# Mutating a minibinder against a Natronobacterium lipoprotein

The binder covered a surface of a Natronobacterium lipoprotein made up of β-strands, neighboring loops and part of a helix, with hydrophobic and charged side chains close together. All structures and effects described here came from a predictive model rather than from measurement, so real binding may differ.

Target sequence: MSPSTRRTVLVSCATGSLVTGGCMASRSERQDTITLCDVSVHNRQEEPIEAEIRVLEGETIVAETAGEIEPATEDVVDGTETAVFDGLTVPDEDVPSEPGAYHVQMRIAGKEWRELRARDIAPKTEADHVTIDGKIERQQREETKRERRLTLGTVLHSDGCQSV

Starting binder, 80 residues: PPEFESDEDVIRWIEKALEDDDNRWEIYDFLEELLKGGQLYIPEDMSEEEYEEYRRLFEKIKKNPELKKEVKEILKKKFR

In silico complex, binder last:
């Protein structure tokens, strides 16, 4: 029994044929766009580090920020001791509120840019509301322990950008 | 993550995954976002098949308060 096949057919048939005459084209275009809820990078290692973030639409930078991120600390959250990671966040007023074919670039200062695009996320997950978050961590296998790695990831929101 | 038949198998798998130096942060991110706000985390290089596997595990933990509590204890133990 394959319930996912039924859902795909319903989406393909219901709305696209009245609007464009090609509901698959409309659906593909929507699957290539996302709404950005938040864009940030967090520092998981022991030294302060400088990072940069860009949000682009096409080739145009629509938001950017840079700054120093403090190392991880510990705090009491909900009565328990937990690690707290400091971060660099694109200000909420600078994050585009409209759905779009965005891509996000992040880097540790002086290093190459890492990138995630809406087309890398939306078709795979069918998500439409996301947070893009980078993690800076020390490479545990290196003898120097000074080598840092930046990994980008996506948090999928299930109910718009509402975070309670 | 494989399909699990019991909560004990989930716990055992999570404990093992968090000890793997190559992948433990990916698993940590997945669990942290689930526990913090009930949100599904996807690393940049996850395949479509891996996404579905994580989605199933996500729903299994989210629906089960006792399993969720045990996962919280594992994270506190391994990342203090």
């Amino acid at each position: 029994m394959s319930p996912s096949t039924r859902r795909t057919v319903l989406v393909s048939c219901a709305t696209g044929s009245l609007v464009t005459g090609g509901c698959m084209a409309s659906r593909s275009e929507r699957q290539d766009t996302i709404t950005l809820c938040d864009v940030s990078v967090h520092n998981r290692q022991e030294e302060p580090i400088e990072a940069e973030i860009r949000v682009l639409e096409g080739e145009t930078i629509v938001a950017e920020t840079a700054g120093e991120i403090e190392p991880a600390t510990e705090d009491v959250v909900d009565g328990t001791e937990t690690a707290v990671f400091d971060g660099l966040t694109v200000p909420d007023e600078d994050v585009p509120s409209e759905p779009g074919a965005y891509h996000v670039q992040m880097r540790i200062a002086g290093k190459e840019w890492r990138e995630l695009r809406a087309r890398d996320i939306a078709p795979k997950t069918e998500a439409d509301h996301v947070t893009i978050d980078g993690k800076i961590e020390r490479q545990q296998r290196e003898e120097t322990k000074r080598e840092r790695r930046l990994t980008l990831g996506t948090v999928l929101h299930s109910d718009g950008c509402q975070s309670v | 993550p494989p399909e699990f038949e019991s909560d004990e198998d989930v716990i055992r798998w999570i404990e093992k995954a968090l000890e793997d130096d190559d992948n433990r942060w990916e698993i940590y991110d997945f669990l942290e976002e689930l526990l913090k706000g009930g949100q599904l985390y996807i690393p940049e290089d996850m395949s479509e098949e891996e996404y579905e596997e994580y989605r199933r595990l996500f729903e299994k933990i989210k629906k089960n308060p006792e399993l969720k509590k045990e996962v919280k204890e594992i994270l506190k133990k391994k990342f203090r």

In the starting model, binder residues 40–44 ran alongside target residues 152–156, joined to them by backbone hydrogen bonds. The binder's second helix lay near target R44, K135 and E137, and its third helix near target K124 and T125. Every mutation was made in the binder, and each mutant was compared with the baseline, the best design up to that point.

## 1. Y41K

Y41K was predicted to impair binding severely. In the baseline, this tyrosine of the binder's strand rested against target G153. Glycine has no side chain, so it leaves backbone exposed for a flat ring to cover, a task that probably suits a flexible, charged lysine poorly. The mutant could not be placed reliably on the target, so its contacts could not confirm this explanation.

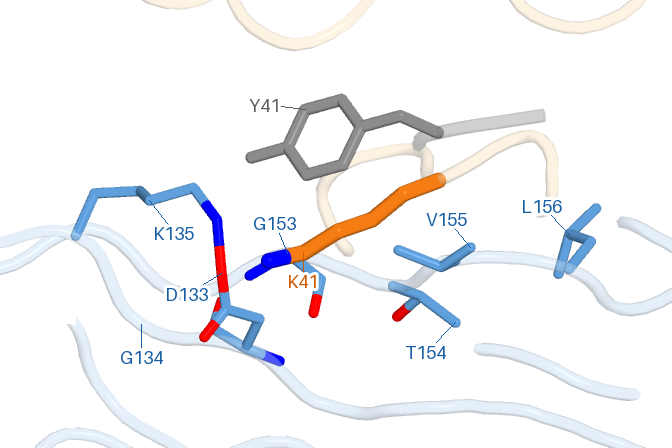
Y41K is laid onto the earlier design's pose near target G153, T154 and V155, with the old side chain gray, the new one orange and target residues blue. In every panel, a dashed line is a polar contact in that particular model; the description keeps to bonds found in a majority of the models.

## 2. Y28R

The calculation strongly disfavored Y28R. Binder Y28, in the second helix, had lain against target R44. An aromatic ring is a good partner for arginine, whereas another arginine brings a like charge. Repulsion was therefore a plausible cause, although the model found no dependable arrangement of the complex. The starting design remained the baseline.

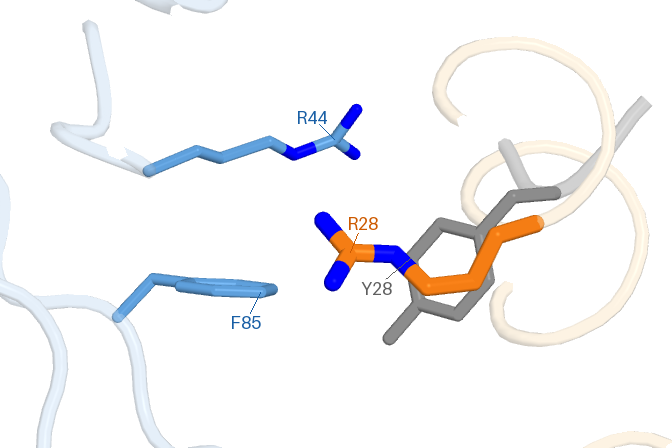
Y28R is superimposed on the earlier design's pose, beside target R44 and F85.

## 3. G37T

G37T was predicted to improve binding, and it became the baseline. Neither residue at this position in the second helix made lasting contact with the target. Farther along, binder I42 gained a contact with target T154 and lost one with T125. Replacing a flexible glycine may have altered how the following loop and strand were presented, but the contacts gave no direct explanation.

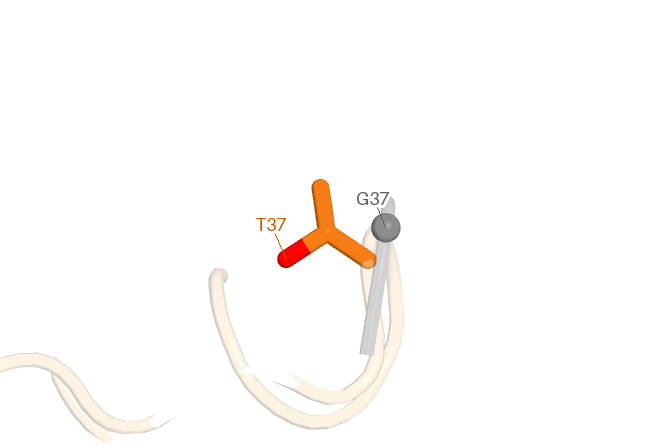
G37T is shown with no target residue near enough to be drawn.

## 4. L40G

L40G was predicted to be damaging and was discarded. Binder L40 had held target L156 in two ways, through a backbone hydrogen bond and through hydrophobic packing. Glycine kept neither, only grazing target T154 and V155. Binder Y41 found new hydrogen bonds to the backbone of target D133 and G153, but binder I42 and Y51 lost contacts. The leucine side chain apparently helped hold the strands where their backbones could pair.

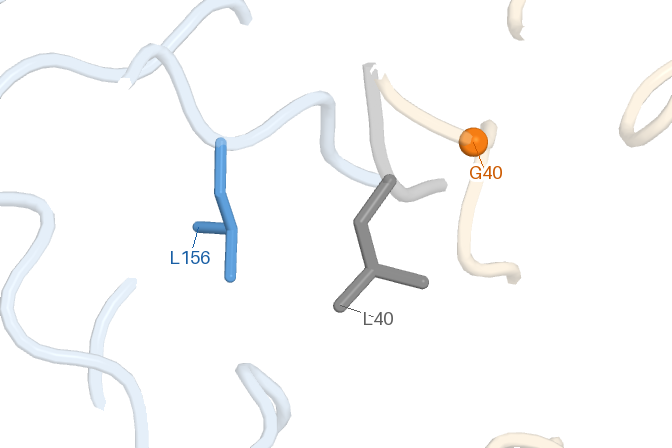
L40G is shown beside target L156.

## 5. R24H

The calculation found R24H to be tolerated, with essentially no change. Binder R24 had formed a hydrogen bond with target Q140, while the shorter histidine made no persistent contact. That bond therefore seemed to contribute little. The baseline kept its arginine.

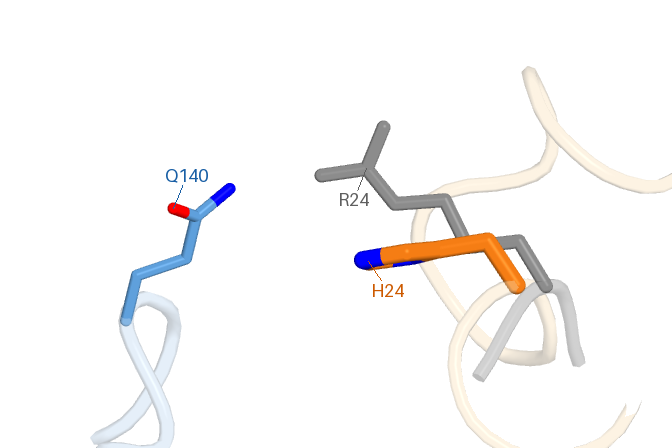
R24H is shown near target Q140.

## 6. Y41M/E44Q

The double mutant Y41M/E44Q was disfavored by the calculation and was not retained. Binder M41 touched target G153, T154 and V155, a longer stretch than tyrosine had. In the loop after the strand, Q44 lost the glutamate's salt bridge to target R114 but kept the backbone pairing with L152, adding contact with L116 and a hydrogen bond to the backbone of E115. Binder W25 also left target R44. The new contacts brought no net benefit, and the loss could not be assigned to either mutation alone.

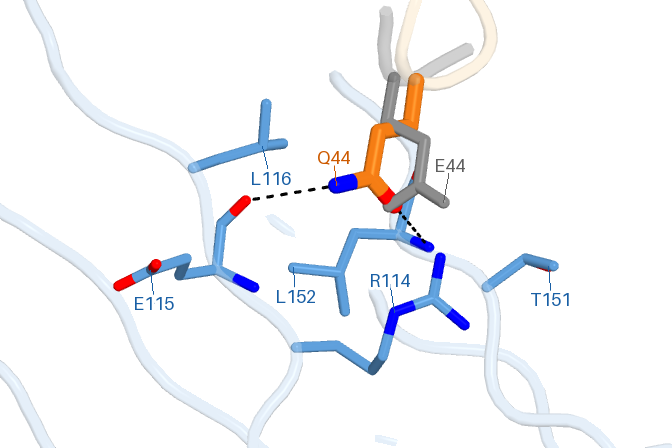
The E44Q mutation of the pair is shown with target R114, E115, L116 and L152.

## 7. L40R/E44L

L40R/E44L was predicted to impair binding greatly. Binder R40 preserved both interactions with target L156 and added a salt bridge to E126. Binder L44 gave up the salt bridge to target R114, but lay against L116 and L152 and kept its backbone pairing. Placing a charge beside hydrophobic L156 may have cost more than the new ion pair returned, although the two mutations could not be separated. Neither was carried forward.

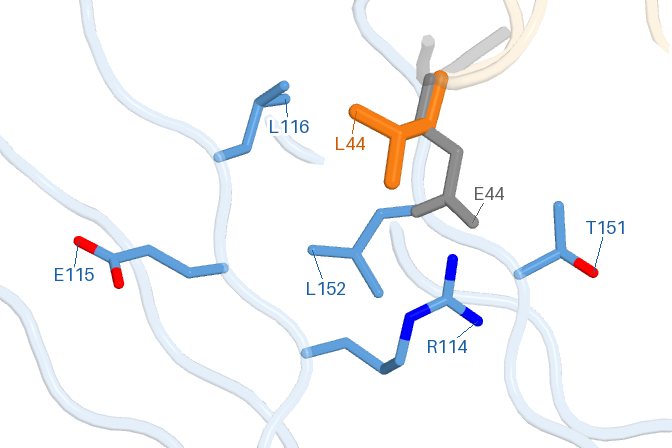
The E44L mutation of the pair is shown with target R114, L116 and L152.

## 8. L40W

L40W was strongly disfavored by the calculation. Tryptophan still touched target L156 and kept the backbone hydrogen bond, but the surrounding interface changed. Binder W25, E33 and I42 lost contacts with target E137, V155 and T154, respectively, and binder D29 came close to the like charge of E137. Binder Y41 again reached target D133. The bulky ring probably fitted only by disturbing its neighbors, so leucine stayed.

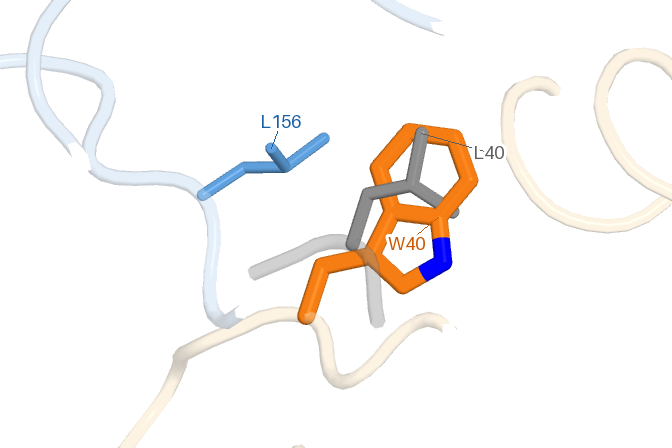
L40W is shown next to target L156.

## 9. D29T

D29T was predicted to impair binding and was set aside. From the second helix, binder D29 had formed a salt bridge with target R44 and touched K135. Threonine managed only a hydrogen bond to R44, and nearby binder W25 lost its contacts with target R44 and E137. A negative charge seemed well suited to this position near two basic residues.

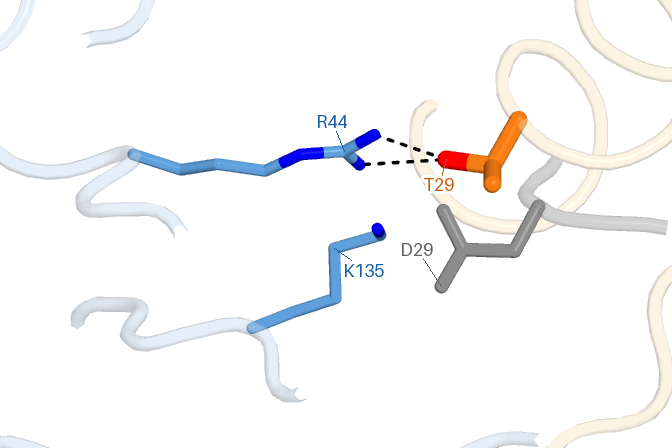
D29T is shown with target R44 and K135.

## 10. E44S

E44S was predicted to be neutral, leaving the baseline unchanged. Serine lost the salt bridge to target R114, yet kept the hydrogen bonds to the backbone of L152 and touched both L152 and L116. The salt bridge thus appeared dispensable. Its loss alone was unlikely to explain mutants 6 and 7, which drew suspicion to their mutations at positions 41 and 40 without clearing glutamine or leucine at 44.

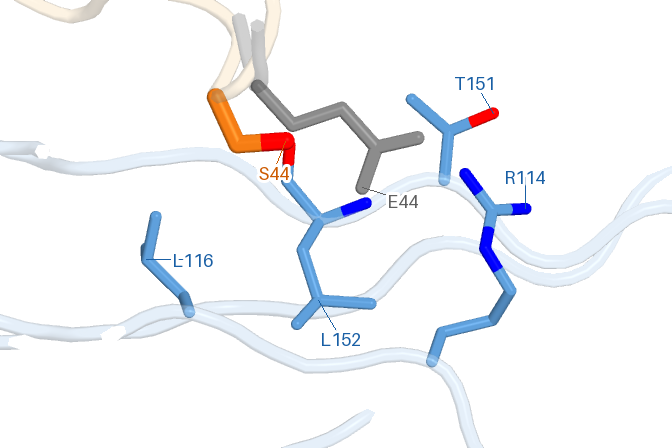
E44S is shown with target R114, L116 and L152.

## 11. Q39N

The calculation favored Q39N, which joined G37T in the baseline. In the loop leading into the binder's strand, glutamine had touched target V155 and H157 and formed a hydrogen bond with the histidine. Asparagine kept all of this and added a hydrogen bond to the backbone of target S158, although binder W25 lost contact with target E137. Being one carbon shorter probably placed the amide better for this target loop.

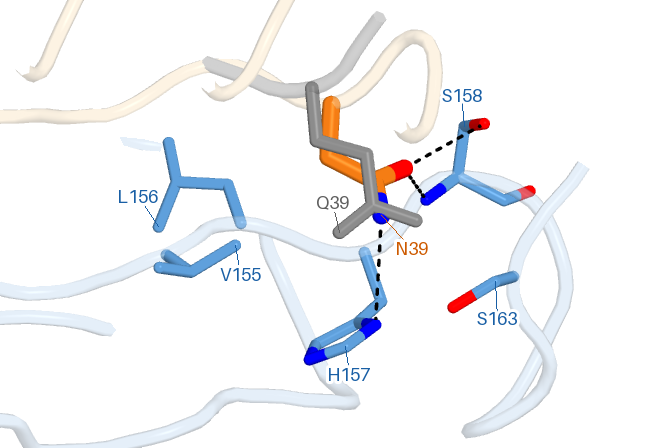
Q39N is shown with target V155, H157 and S158.

## 12. L40Y

L40Y was predicted to be damaging, and the baseline stood. Tyrosine lost leucine's packing and backbone hydrogen bond with target L156, merely brushing the strand, and the binder shifted on the target. Binder Y41 made new contacts with target D133, K135 and G153, while binder Y51 left target T125. As with tryptophan, a rigid ring seemed to fit this position poorly.

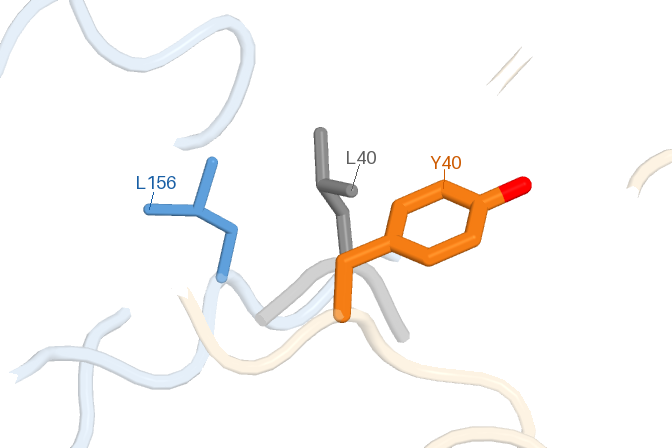
L40Y is shown beside target L156.

## 13. L40M/R80W

L40M/R80W was predicted to be advantageous, and both mutations entered the baseline. Binder M40 reproduced leucine's packing and backbone hydrogen bond with target L156, as might be expected of a flexible hydrophobic residue of similar size. At the binder's C-terminus, R80 had scarcely reached target E81, whereas W80 settled against target A83. Either mutation, or both, could have produced the gain.

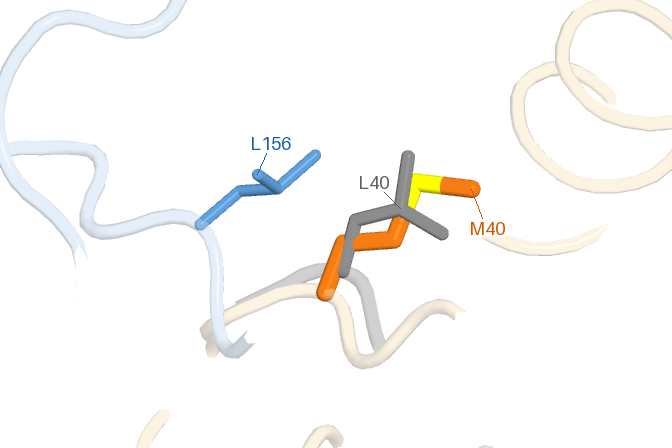
The L40M mutation of the pair is shown with target L156.

## 14. M40G

M40G was predicted to impair binding severely and was dropped. Glycine lost methionine's packing and backbone pairing with target L156, and the binder moved. Binder N39 lost its packing against target H157 and its hydrogen bond to S158, and binder I42 left target T154. Binder Y41 once more bonded to the backbone of target D133 and G153, a pattern that had accompanied predicted losses before. The side chain at 40 seemed to support the contacts on either side of it.

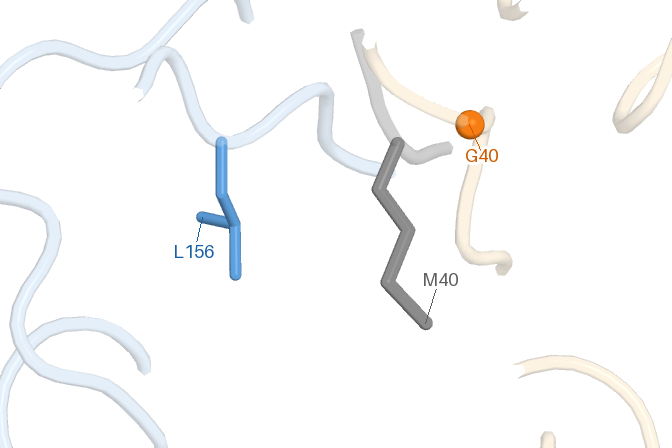
M40G is shown next to target L156.

## 15. P43E

P43E was predicted to be tolerated, with no clear gain or loss. Proline, in the binder's strand, had only skimmed target L152 and G153. Glutamate touched target T151 but formed no salt bridge, suggesting that this side chain had a minor role. Proline was kept.

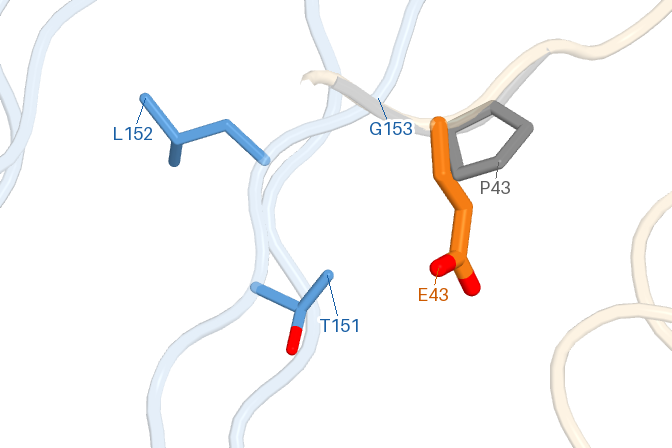
P43E is shown with target T151, L152 and G153.

## What the target wants from a binder

The best design was mutant 13, carrying G37T/Q39N/L40M/R80W. The calculation favored it strongly over the start and modelled its interface with confidence.

Final sequence: PPEFESDEDVIRWIEKALEDDDNRWEIYDFLEELLKTGNMYIPEDMSEEEYEEYRRLFEKIKKNPELKKEVKEILKKKFW

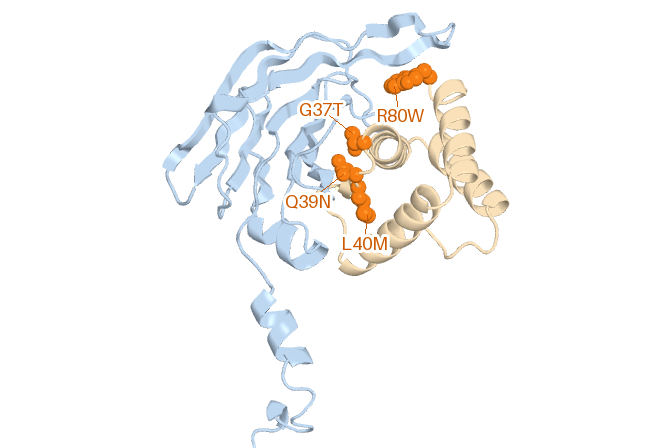
The final complex is shown with the target pale blue, the binder pale orange and the side chains that differ from the start as orange spheres.

The predictions favored a binder that paired its backbone with the target strand, through binder positions 40, 42 and 44 opposite target L156, T154 and L152. Position 40 did best with a medium-sized, nonaromatic hydrophobic residue, leucine or methionine. Glycine, tyrosine and tryptophan were disfavored there, as was arginine in a double mutant. Position 41 did best with tyrosine over target G153, and position 39 with a short amide reaching target H157 and S158.

Around target R44, the predictions favored an acidic binder residue at 29 and tyrosine over arginine at 28, although Y28 was not among the final model's contacts. Threonine at 37 was preferred for unclear reasons, and tryptophan at 80 was supported only together with M40. Binder positions 24, 43 and 44 each tolerated a substitution. Binder W25, I42 and Y51 also formed part of the interface but were never varied.

The main changes to avoid, according to the predictions, were positive charges at binder positions 28 and 41, loss of the acid at 29, and removal of the side chain or introduction of a ring at 40.